# Reading a nanobody interface, one substitution at a time

A tryptophan, the bulkiest amino acid, sits on a helix in the binding site of this target, a 4'-phosphopantetheinyl transferase domain-containing protein. The binder is a nanobody. All structures and binding outcomes here are computational estimates, and none has been measured.

Target sequence: MPLVRDEFIKPDVRLAVWRLTEAVEDFVVPRQLDLSMMRSDSRKCEVLAIYALLAHMTGRDGLLIDHDETGRPSVPGWKLGISHTKGWAALIMSKMRTVAIDIEYQSERVARVSDRFLRPDEKRGTVSCQLISWSAKETVYKLLSEENLQFSEMRLKTFEESDQGVVEVEDLKKPKSVMVNFELNKDYVLTYAVE

Starting nanobody: QVQLVESGGGLVQAGGSLRLSCAASGFTATIQVMAWYRQAPGKEREWVAAIFLEFGTIRYADSVKGRFTISRDNAKNTVYLQMNSLKPEDTAVYYCNVKARPKYDPEESYWGQGTQVTVSA

The two are predicted to dock like this:
């Protein structure tokens, strides 16, 4: 079953996750979508899975994803957050709320490079916490895309490693806090935020 | 070293056409956005057109929609702007902008030196 998550996080916010198992031929291709921009079948499948999620969550099959000047994705009538990684695609949507999502497949690579995105005061001792930290900063960056936040401009508060939880992320550029939800399982880390 | 080189600018009569190109080289990270901006004398730099490579989305400013076409060479990191039905108000320096996003590193945004487009009445 490719659709592995579909739930309302709030009455007006829906989140879904798709497990990538298909070939390109298995998808319904949106009529006006030009796949020639993608260089590989893997990339095509990632994009087509997002469109399948979009059709599922909206009940419409003709929507095309657009972007504003900051790169924020949109469709008419909806605010959305999009993320995909090796094996997984995720979509979060709301008619009224600004939303963002990030999904990261499990990998130990983050441990070798965590100093690139962690502030000196954000020590994290485990791969899981480092991956949650990365994903949370990605979610905040995308949520507040107009600010073009740098990693040093986002400060993570302390959080406990668990299967699910919340991490507070401070925006130091325009002072405020964002509460980022996280989930951890054997396959991926998922983070999301709602304004 | 990242370089963006614009070319194809010049002087053209109103109603004419020009094709701009921007050759991007030296990128080690995946390119996410390739865009054109312009700056007329005494004005702020303004966005003209963009290709968002993640989903193949193309956007145009309202002032150029229907007259300008952005495209790229799929085999190269080169972006083009075909400008048709040019008007004197299209007179500006045109800049290429490329954004790339390395994993675990900040987004990188690069600008070319610009190419002059002059449209005479």
């Amino acid at each position: 079953m490719p659709l592995v998550r579909d739930e309302f996080i709030k009455p007006d916010v829906r989140l879904a996750v798709w497990r990538l198992t298909e070939a390109v031929e298995d998808f319904v291709v949106p009529r006006q979508l030009d796949l020639s921009m993608m260089r590989s079948d893997s990339r095509k499948c990632e994009v087509l899975a997002i469109y399948a999620l979009l059709a599922h969550m909206t009940g419409r099959d003709g929507l095309l994803i657009d972007h504003d000047e900051t790169g924020r994705p949109s469709v008419p009538g909806w605010k959305l957050g999009i993320s995909h990684t090796k094996g997984w695609a995720a979509l979060i949507m709301s008619k009224m709320r600004t939303v963002a999502i990030d999904i990261e497949y499990q990998s130990e690579r983050v441990a070798r490079v965590s100093d690139r995105f962690l502030r000196p005061d954000e020590k994290r001792g485990t791969v899981s916490c480092q991956l949650i930290s990365w994903s949370a900063k990605e979610t905040v960056y995308k949520l507040l895309s107009e600010e073009n936040l740098q990693f040093s401009e986002m400060r993570l508060k302390t959080f406990e490693e668990s299967d699910q939880g919340v991490v507070e992320v401070e925006d130091l550029k325009k002072p405020k806090s964002v509460m980022v939800n996280f989930e951890l399982n054997k396959d991926y880390v998922l983070t999301y935020a709602v304004e | 070293q990242v370089q963006l080189v614009e070319s194809g600018g010049g002087l053209v009569q109103a109603g004419g056409s020009l094709r701009l190109s921007c050759a991007a080289s030296g990128f080690t990270a995946t390119i996410q956005v390739m865009a054109w901006y312009r700056q007329a004398p005494g004005k702020e730099r303004e966005w003209v057109a963009a290709i968002f490579l993640e989903f193949g989305t193309i956007r145009y400013a309202d002032s150029v929609k229907g007259r300008f076409t952005i495209s790229r060479d799929n085999a190269k990191n080169t972006v083009y702007l075909q400008m048709n039905s040019l008007k004197p108000e299209d007179t500006a320096v045109y800049y290429c902008n490329v954004k790339a996003r390395p994993k675990y590193d900040p987004e990188e945004s690069y600008w070319g030196q610009g190419t002059q487009v002059t449209v005479s009445a």

Residues are numbered sequentially along each chain, without an antibody numbering scheme. Each candidate carries one substitution and is compared with the current lead, the best design so far, which is initially the starting nanobody.

## The CDR2 and CDR3 loops

Problem: What happens when binder Gly56, in CDR2, changes to Ala?

Solution: The candidate is expected to bind about as well as the current lead, which stays. Glycine only grazes target Met37 and Met38. The added methyl group rests against Met37, apparently too small a gain to matter.

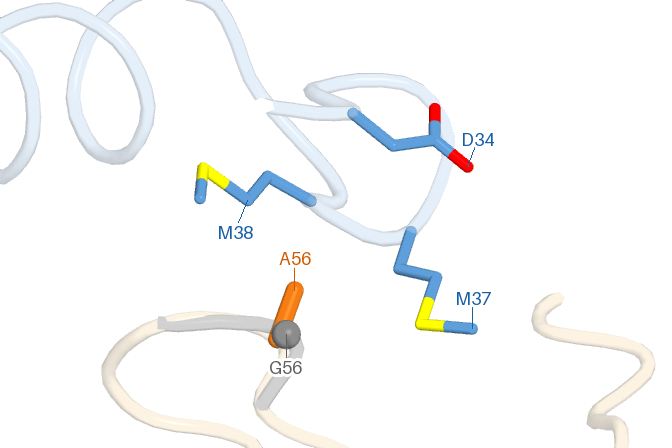
Gly56 to Ala near target Asp34, Met37 and Met38, with the old residue gray, the new one orange and the target's residues blue. Each close-up shows one of several predicted models, with close polar atoms joined by dashes; the text goes by what most predictions agree on, which may be fewer bonds.

Problem: How does binder Arg101 to Lys, in CDR3, fare?

Solution: No change in binding is predicted, and Arg101 stays. Both side chains form a salt bridge with target Glu138, while packing shifts from target Tyr141 to Trp134. Either positive residue seems to serve.

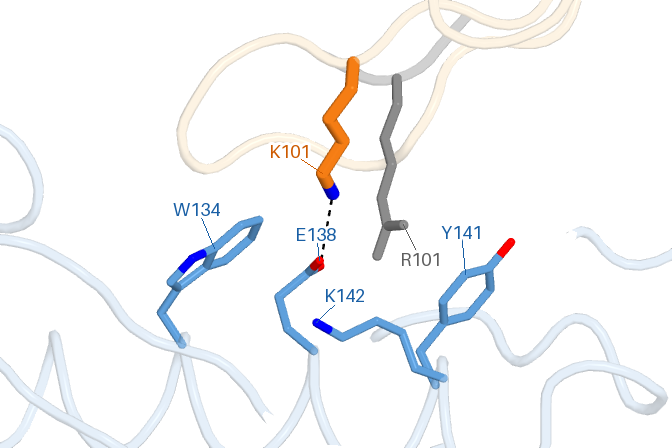
Arg101 to Lys beside target Trp134, Glu138 and Tyr141.

Problem: What does binder Gly56 to Leu do in CDR2?

Solution: Predicted binding is about the same, so glycine remains. Leucine lies against target Leu35, Met37 and Met38, far more contact than glycine makes. As with alanine, covering this hydrophobic patch brings no evident benefit.

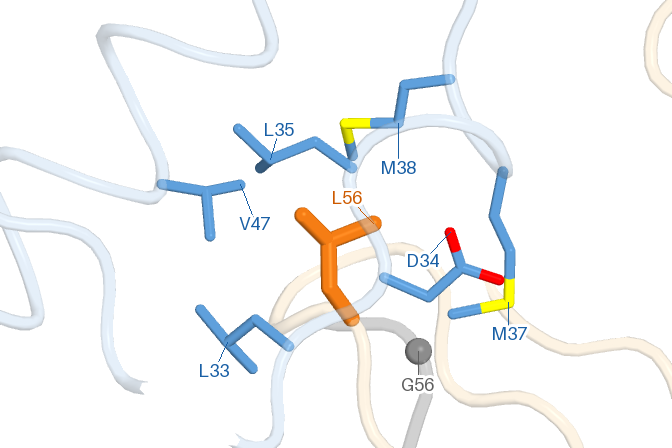
Gly56 to Leu near target Leu35, Met37 and Met38.

Problem: What follows from binder Tyr104 to Met, in CDR3?

Solution: This candidate is expected to be a weaker binder and is dropped. Tyrosine nestles among target Arg109, Val110, Val113, Phe117 and Trp134, whereas methionine reaches only Val113 and Trp134. Binder Glu107 also loses its hydrogen bond to target Tyr141, though binder Pro106 gains contact with target Gln150. A flexible chain probably fills this pocket less well than a broad ring.

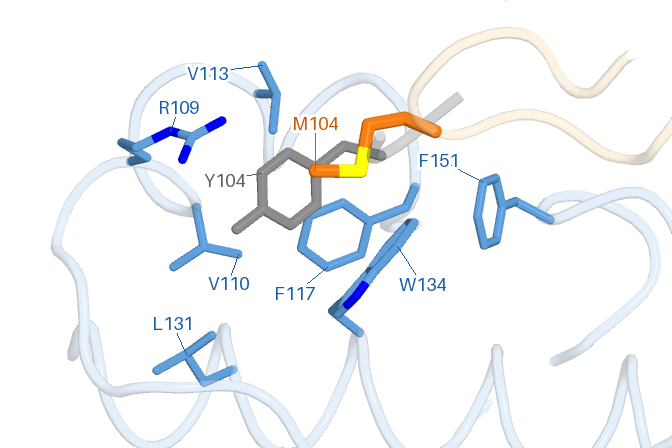
Tyr104 to Met among target Arg109, Val110, Val113, Phe117 and Trp134.

Problem: How does binder Phe52 to Gln, in CDR2, compare?

Solution: Expected binding is essentially unchanged, and Phe52 stays. The ring touches target His67 and Gly71, while glutamine keeps only His67. The Gly71 contact therefore looks dispensable.

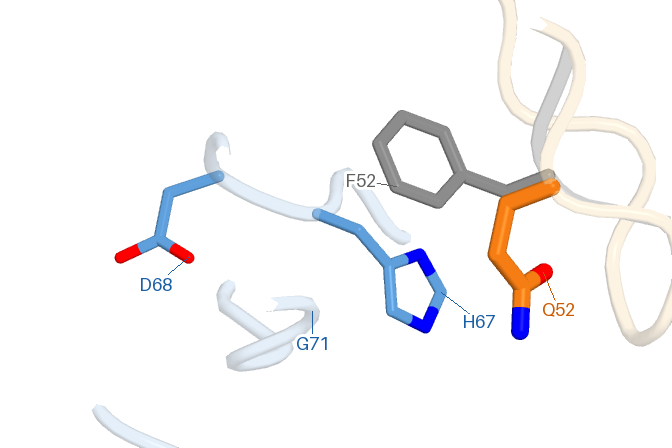
Phe52 to Gln beside target His67, Asp68 and Gly71.

## Along CDR3

Problem: What is the effect of binder Pro102 to Arg?

Solution: A much stronger binder is expected, and this candidate becomes the current lead. The contacts do not explain it: neither residue touches the target consistently, and binder Arg101 even loses its packing on target Tyr141. Removing proline's backbone constraint may help the loop settle, but that is conjecture.

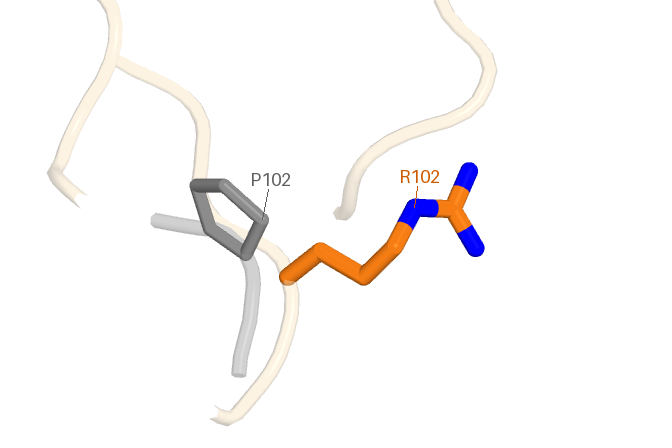
Pro102 to Arg, with no target residue close enough to be drawn.

Problem: With Arg102 in place, what does binder Asp105 to Gly do?

Solution: The prediction is a tie, so Asp105 stays. Its salt bridge with target Arg116 disappears, and glycine merely brushes Arg116, Trp134 and Phe151. Binder Lys103 trades its salt bridge with target Glu104 for packing on target Tyr105 and a backbone hydrogen bond to Arg116, while binder Tyr104 picks up target Arg109. These gains may offset the losses.

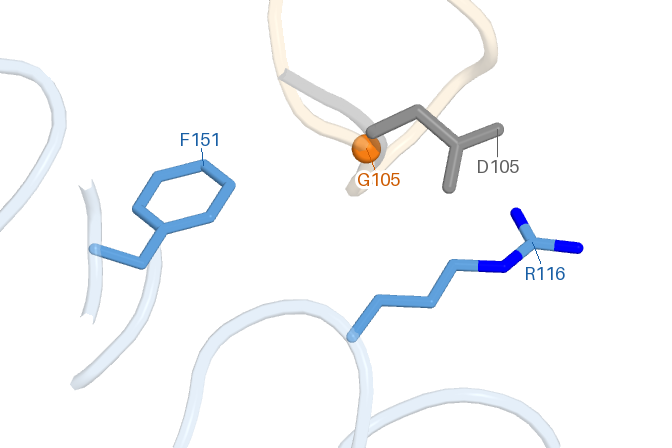
Asp105 to Gly near target Arg116 and Phe151.

Problem: How does binder Tyr104 to Asp fare?

Solution: The candidate is expected to be a much weaker binder and is discarded. In the current lead, tyrosine lies against target Val110, Val113, Phe117 and Trp134. With aspartate, no reliable bound arrangement emerges, so its contacts cannot be read. A short, charged side chain is plausibly a poor match for such hydrophobic surroundings.

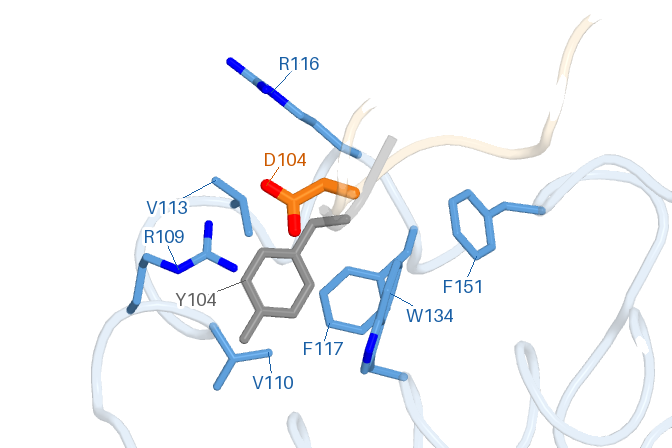
Tyr104 to Asp with target Val110, Val113, Phe117 and Trp134.

Problem: What comes of binder Lys103 to Ser?

Solution: A weaker binder is expected, so lysine is retained. Serine loses the salt bridge with target Glu104 and only skims target Arg109 and Arg116, although binder Asp105 gains packing on Arg116. The long, positive side chain seems useful. The bridge may not be the whole reason, since the Gly105 candidate loses it without a net cost.

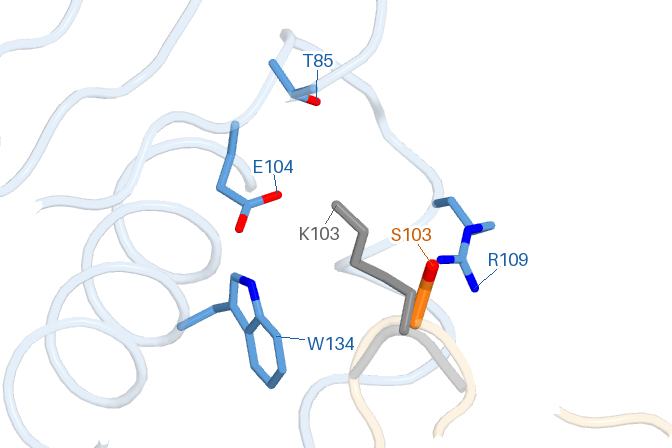
Lys103 to Ser near target Glu104, Arg109 and Trp134.

## CDR2 around target Met37 and His67

Problem: What does binder Leu53 to Tyr change?

Solution: Binding is predicted to hold level, and the current lead stands. Leucine hardly reaches target Met37, whereas tyrosine rests against it. As at binder position 56, more contact with this methionine brings no apparent reward.

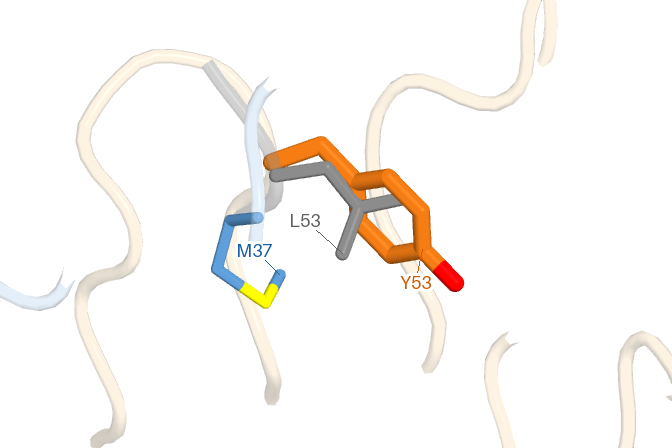
Leu53 to Tyr beside target Met37.

Problem: How does binder Arg59 to Asn compare?

Solution: This candidate is expected to be a stronger binder and takes over as the current lead. Arginine hydrogen-bonds to the backbone of target His67 and leans on Asp68. Asparagine keeps the backbone bond, gives up Asp68 and adds a hydrogen bond to target Asp66. A compact amide may fit this strand more neatly.

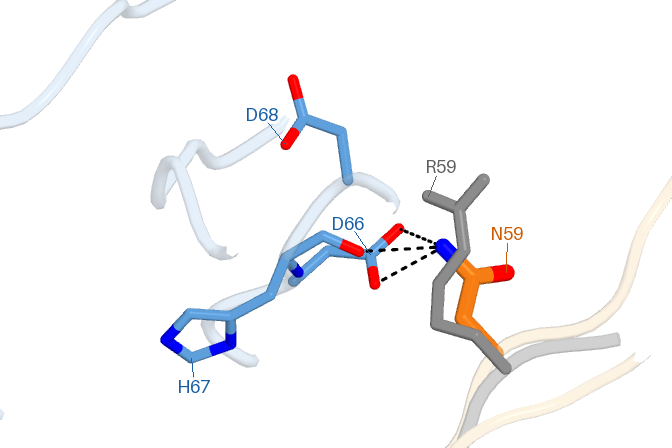
Arg59 to Asn beside target Asp66, His67 and Asp68.

Problem: What happens with binder Phe55 to Asn?

Solution: The expectation is a weaker binder, so Phe55 stays. Its ring sits among target Val47, Ile50, Ile65, His67 and Ile82. Asparagine touches only His67, with which it also forms a hydrogen bond. Binder Ile51, Ile58 and Arg72 gain contacts with target Met37, while binder Lys103 loses target Trp134. Vacating the hydrophobic pocket is the likely cost.

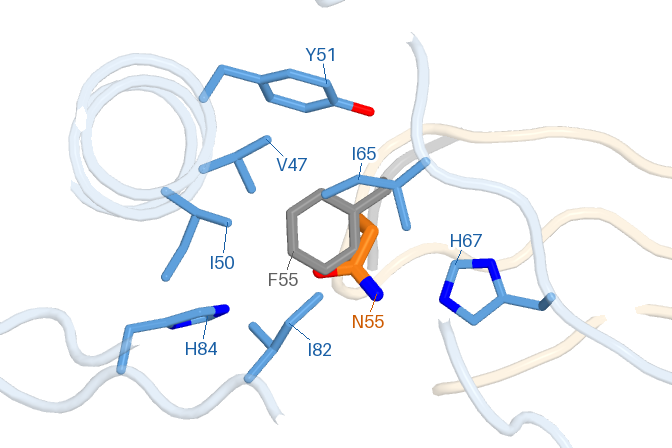
Phe55 to Asn among target Val47, Ile50, Ile65, His67 and Ile82.

Problem: What is the result of binder Phe52 to Ile?

Solution: It is expected to give a weaker binder and is not kept. Like glutamine, isoleucine retains target His67 and loses Gly71, so that loss alone is an unlikely cause. Here, binder Phe55 also loses target Ile50, binder Thr57 loses a hydrogen bond to His67, and binder Lys103 loses target Trp134. Isoleucine's branching near the backbone may disturb its neighbors.

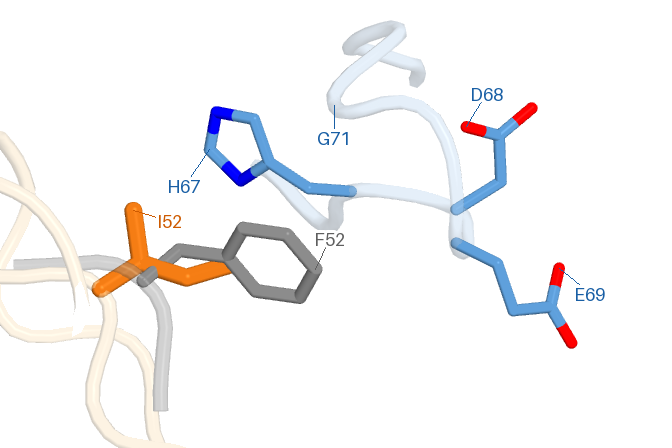
Phe52 to Ile near target His67, Asp68, Glu69 and Gly71.

## The helices facing CDR3 and the strand facing CDR2

Problem: What does binder Glu107 to Arg, in CDR3, do?

Solution: A stronger binder is expected, making this candidate the current lead. Glutamate has only slight contact with target Tyr141 at this stage. Arginine lies against that ring and forms a salt bridge with target Glu138, while binder Arg101 gains packing on target Trp134. Reversing the charge probably suits this acidic spot.

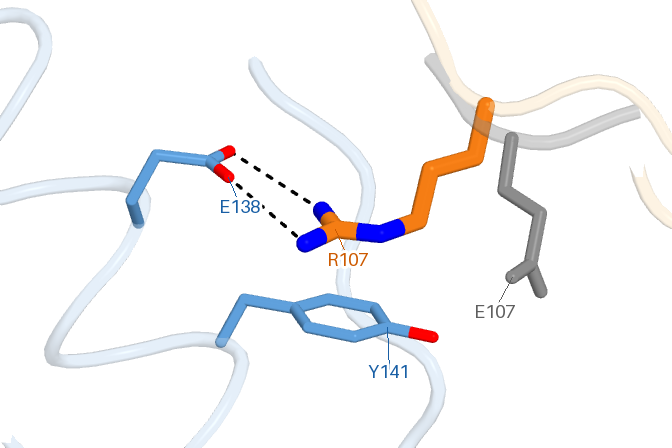
Glu107 to Arg beside target Glu138 and Tyr141.

Problem: How does binder Tyr104 to Arg fare?

Solution: A much weaker binder is predicted, and tyrosine stays. Arginine keeps target Val110, Val113 and Trp134 but loses Arg109 and Phe117. It forms a salt bridge with target Glu104 as binder Lys103 loses its own, and binder Asp105 gains packing on target Arg116. Swapping one bridge for another apparently cannot repay the loss of the ring.

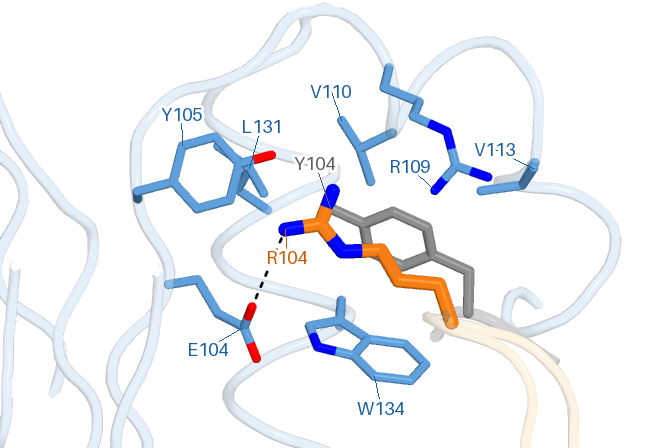
Tyr104 to Arg among target Glu104, Val110, Val113 and Trp134.

Problem: What about binder Tyr104 to Gln?

Solution: This candidate is expected to be a weaker binder and is set aside. Glutamine also keeps target Val110, Val113 and Trp134 while losing Arg109 and Phe117, and binder Asp105 again packs against target Arg116. The penalty is milder than with aspartate or arginine, perhaps because no charge enters the pocket.

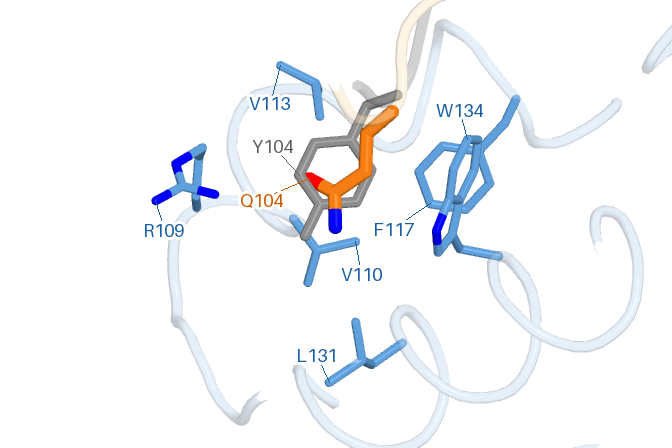
Tyr104 to Gln among target Val110, Val113, Phe117 and Trp134.

Problem: What follows from binder Thr57 to Tyr, in CDR2?

Solution: The expected result is a weaker binder, so threonine remains. It hydrogen-bonds to target His67 and the backbone of Ile65, and packs against Asp66 and His67. Tyrosine keeps only the Asp66 contact. Its hydroxyl probably sits too far out to replace threonine's.

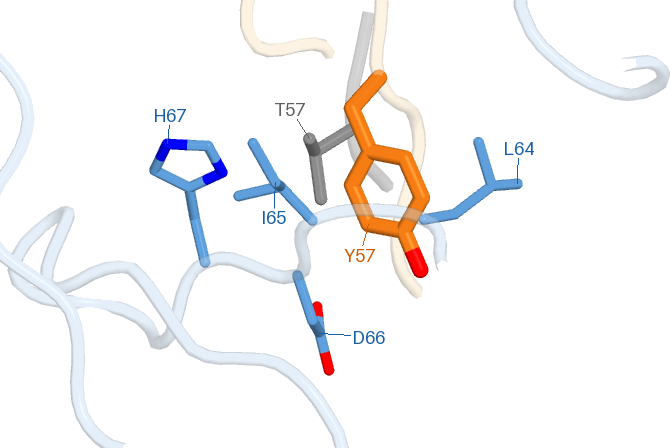
Thr57 to Tyr beside target Ile65, Asp66 and His67.

Problem: How does binder Tyr104 to Pro, in CDR3, compare?

Solution: It is expected to be a much weaker binder, and the current lead holds. Proline touches target Val113, Phe117 and Trp134 but misses Arg109 and Val110, and binder Arg72 comes close to the like-charged target Arg39. Proline's small ring probably underfills the pocket and may strain the loop.

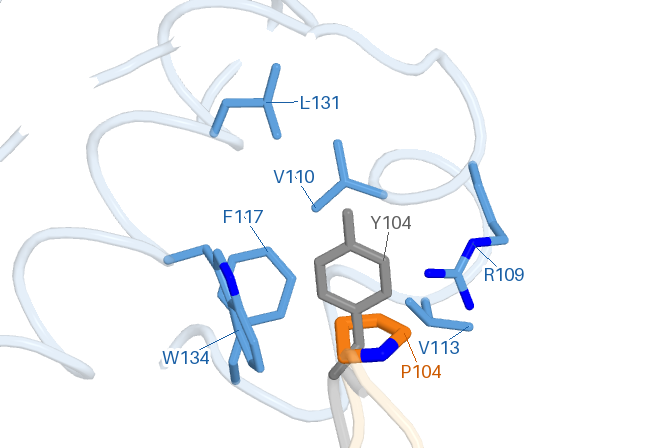
Tyr104 to Pro among target Arg109, Val110, Val113, Phe117 and Trp134.

## What this target wants from a binder

The best design carries Pro102 to Arg, Arg59 to Asn and Glu107 to Arg. It is expected to be a much stronger binder than the starting nanobody, and its interface is modelled with confidence.

Final nanobody: QVQLVESGGGLVQAGGSLRLSCAASGFTATIQVMAWYRQAPGKEREWVAAIFLEFGTINYADSVKGRFTISRDNAKNTVYLQMNSLKPEDTAVYYCNVKARRKYDPRESYWGQGTQVTVSA

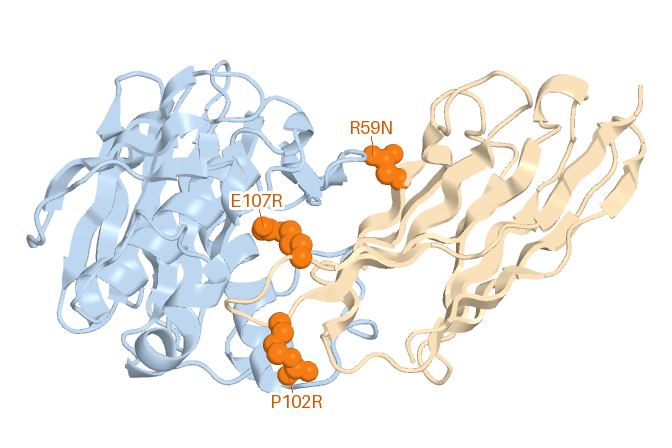
The final complex, with the target pale blue, the binder pale orange and the side chains that differ from the start as orange spheres.

The predictions favor an aromatic ring in each of two hydrophobic pockets: binder Tyr104 beside target Trp134, and binder Phe55 among target Val47, Ile50, Ile65 and Ile82. Along the strand bearing target His67, they favor compact hydrogen-bonding residues, binder Thr57 and Asn59. The final model keeps Asn59's bond to the His67 backbone, though not the one to Asp66.

In CDR3, the predictions favor positive side chains: Lys103 facing target Glu104, and Arg107 with Arg or Lys at binder position 101 facing target Glu138. Binder Arg102 gives the largest predicted gain despite having no consistent target contact.

Added bulk near target Met37 brings no predicted benefit. The changes to avoid are isoleucine at binder position 52, a small polar residue at 55 or 103, a large ring at 57 and, above all, a charge or proline in place of Tyr104.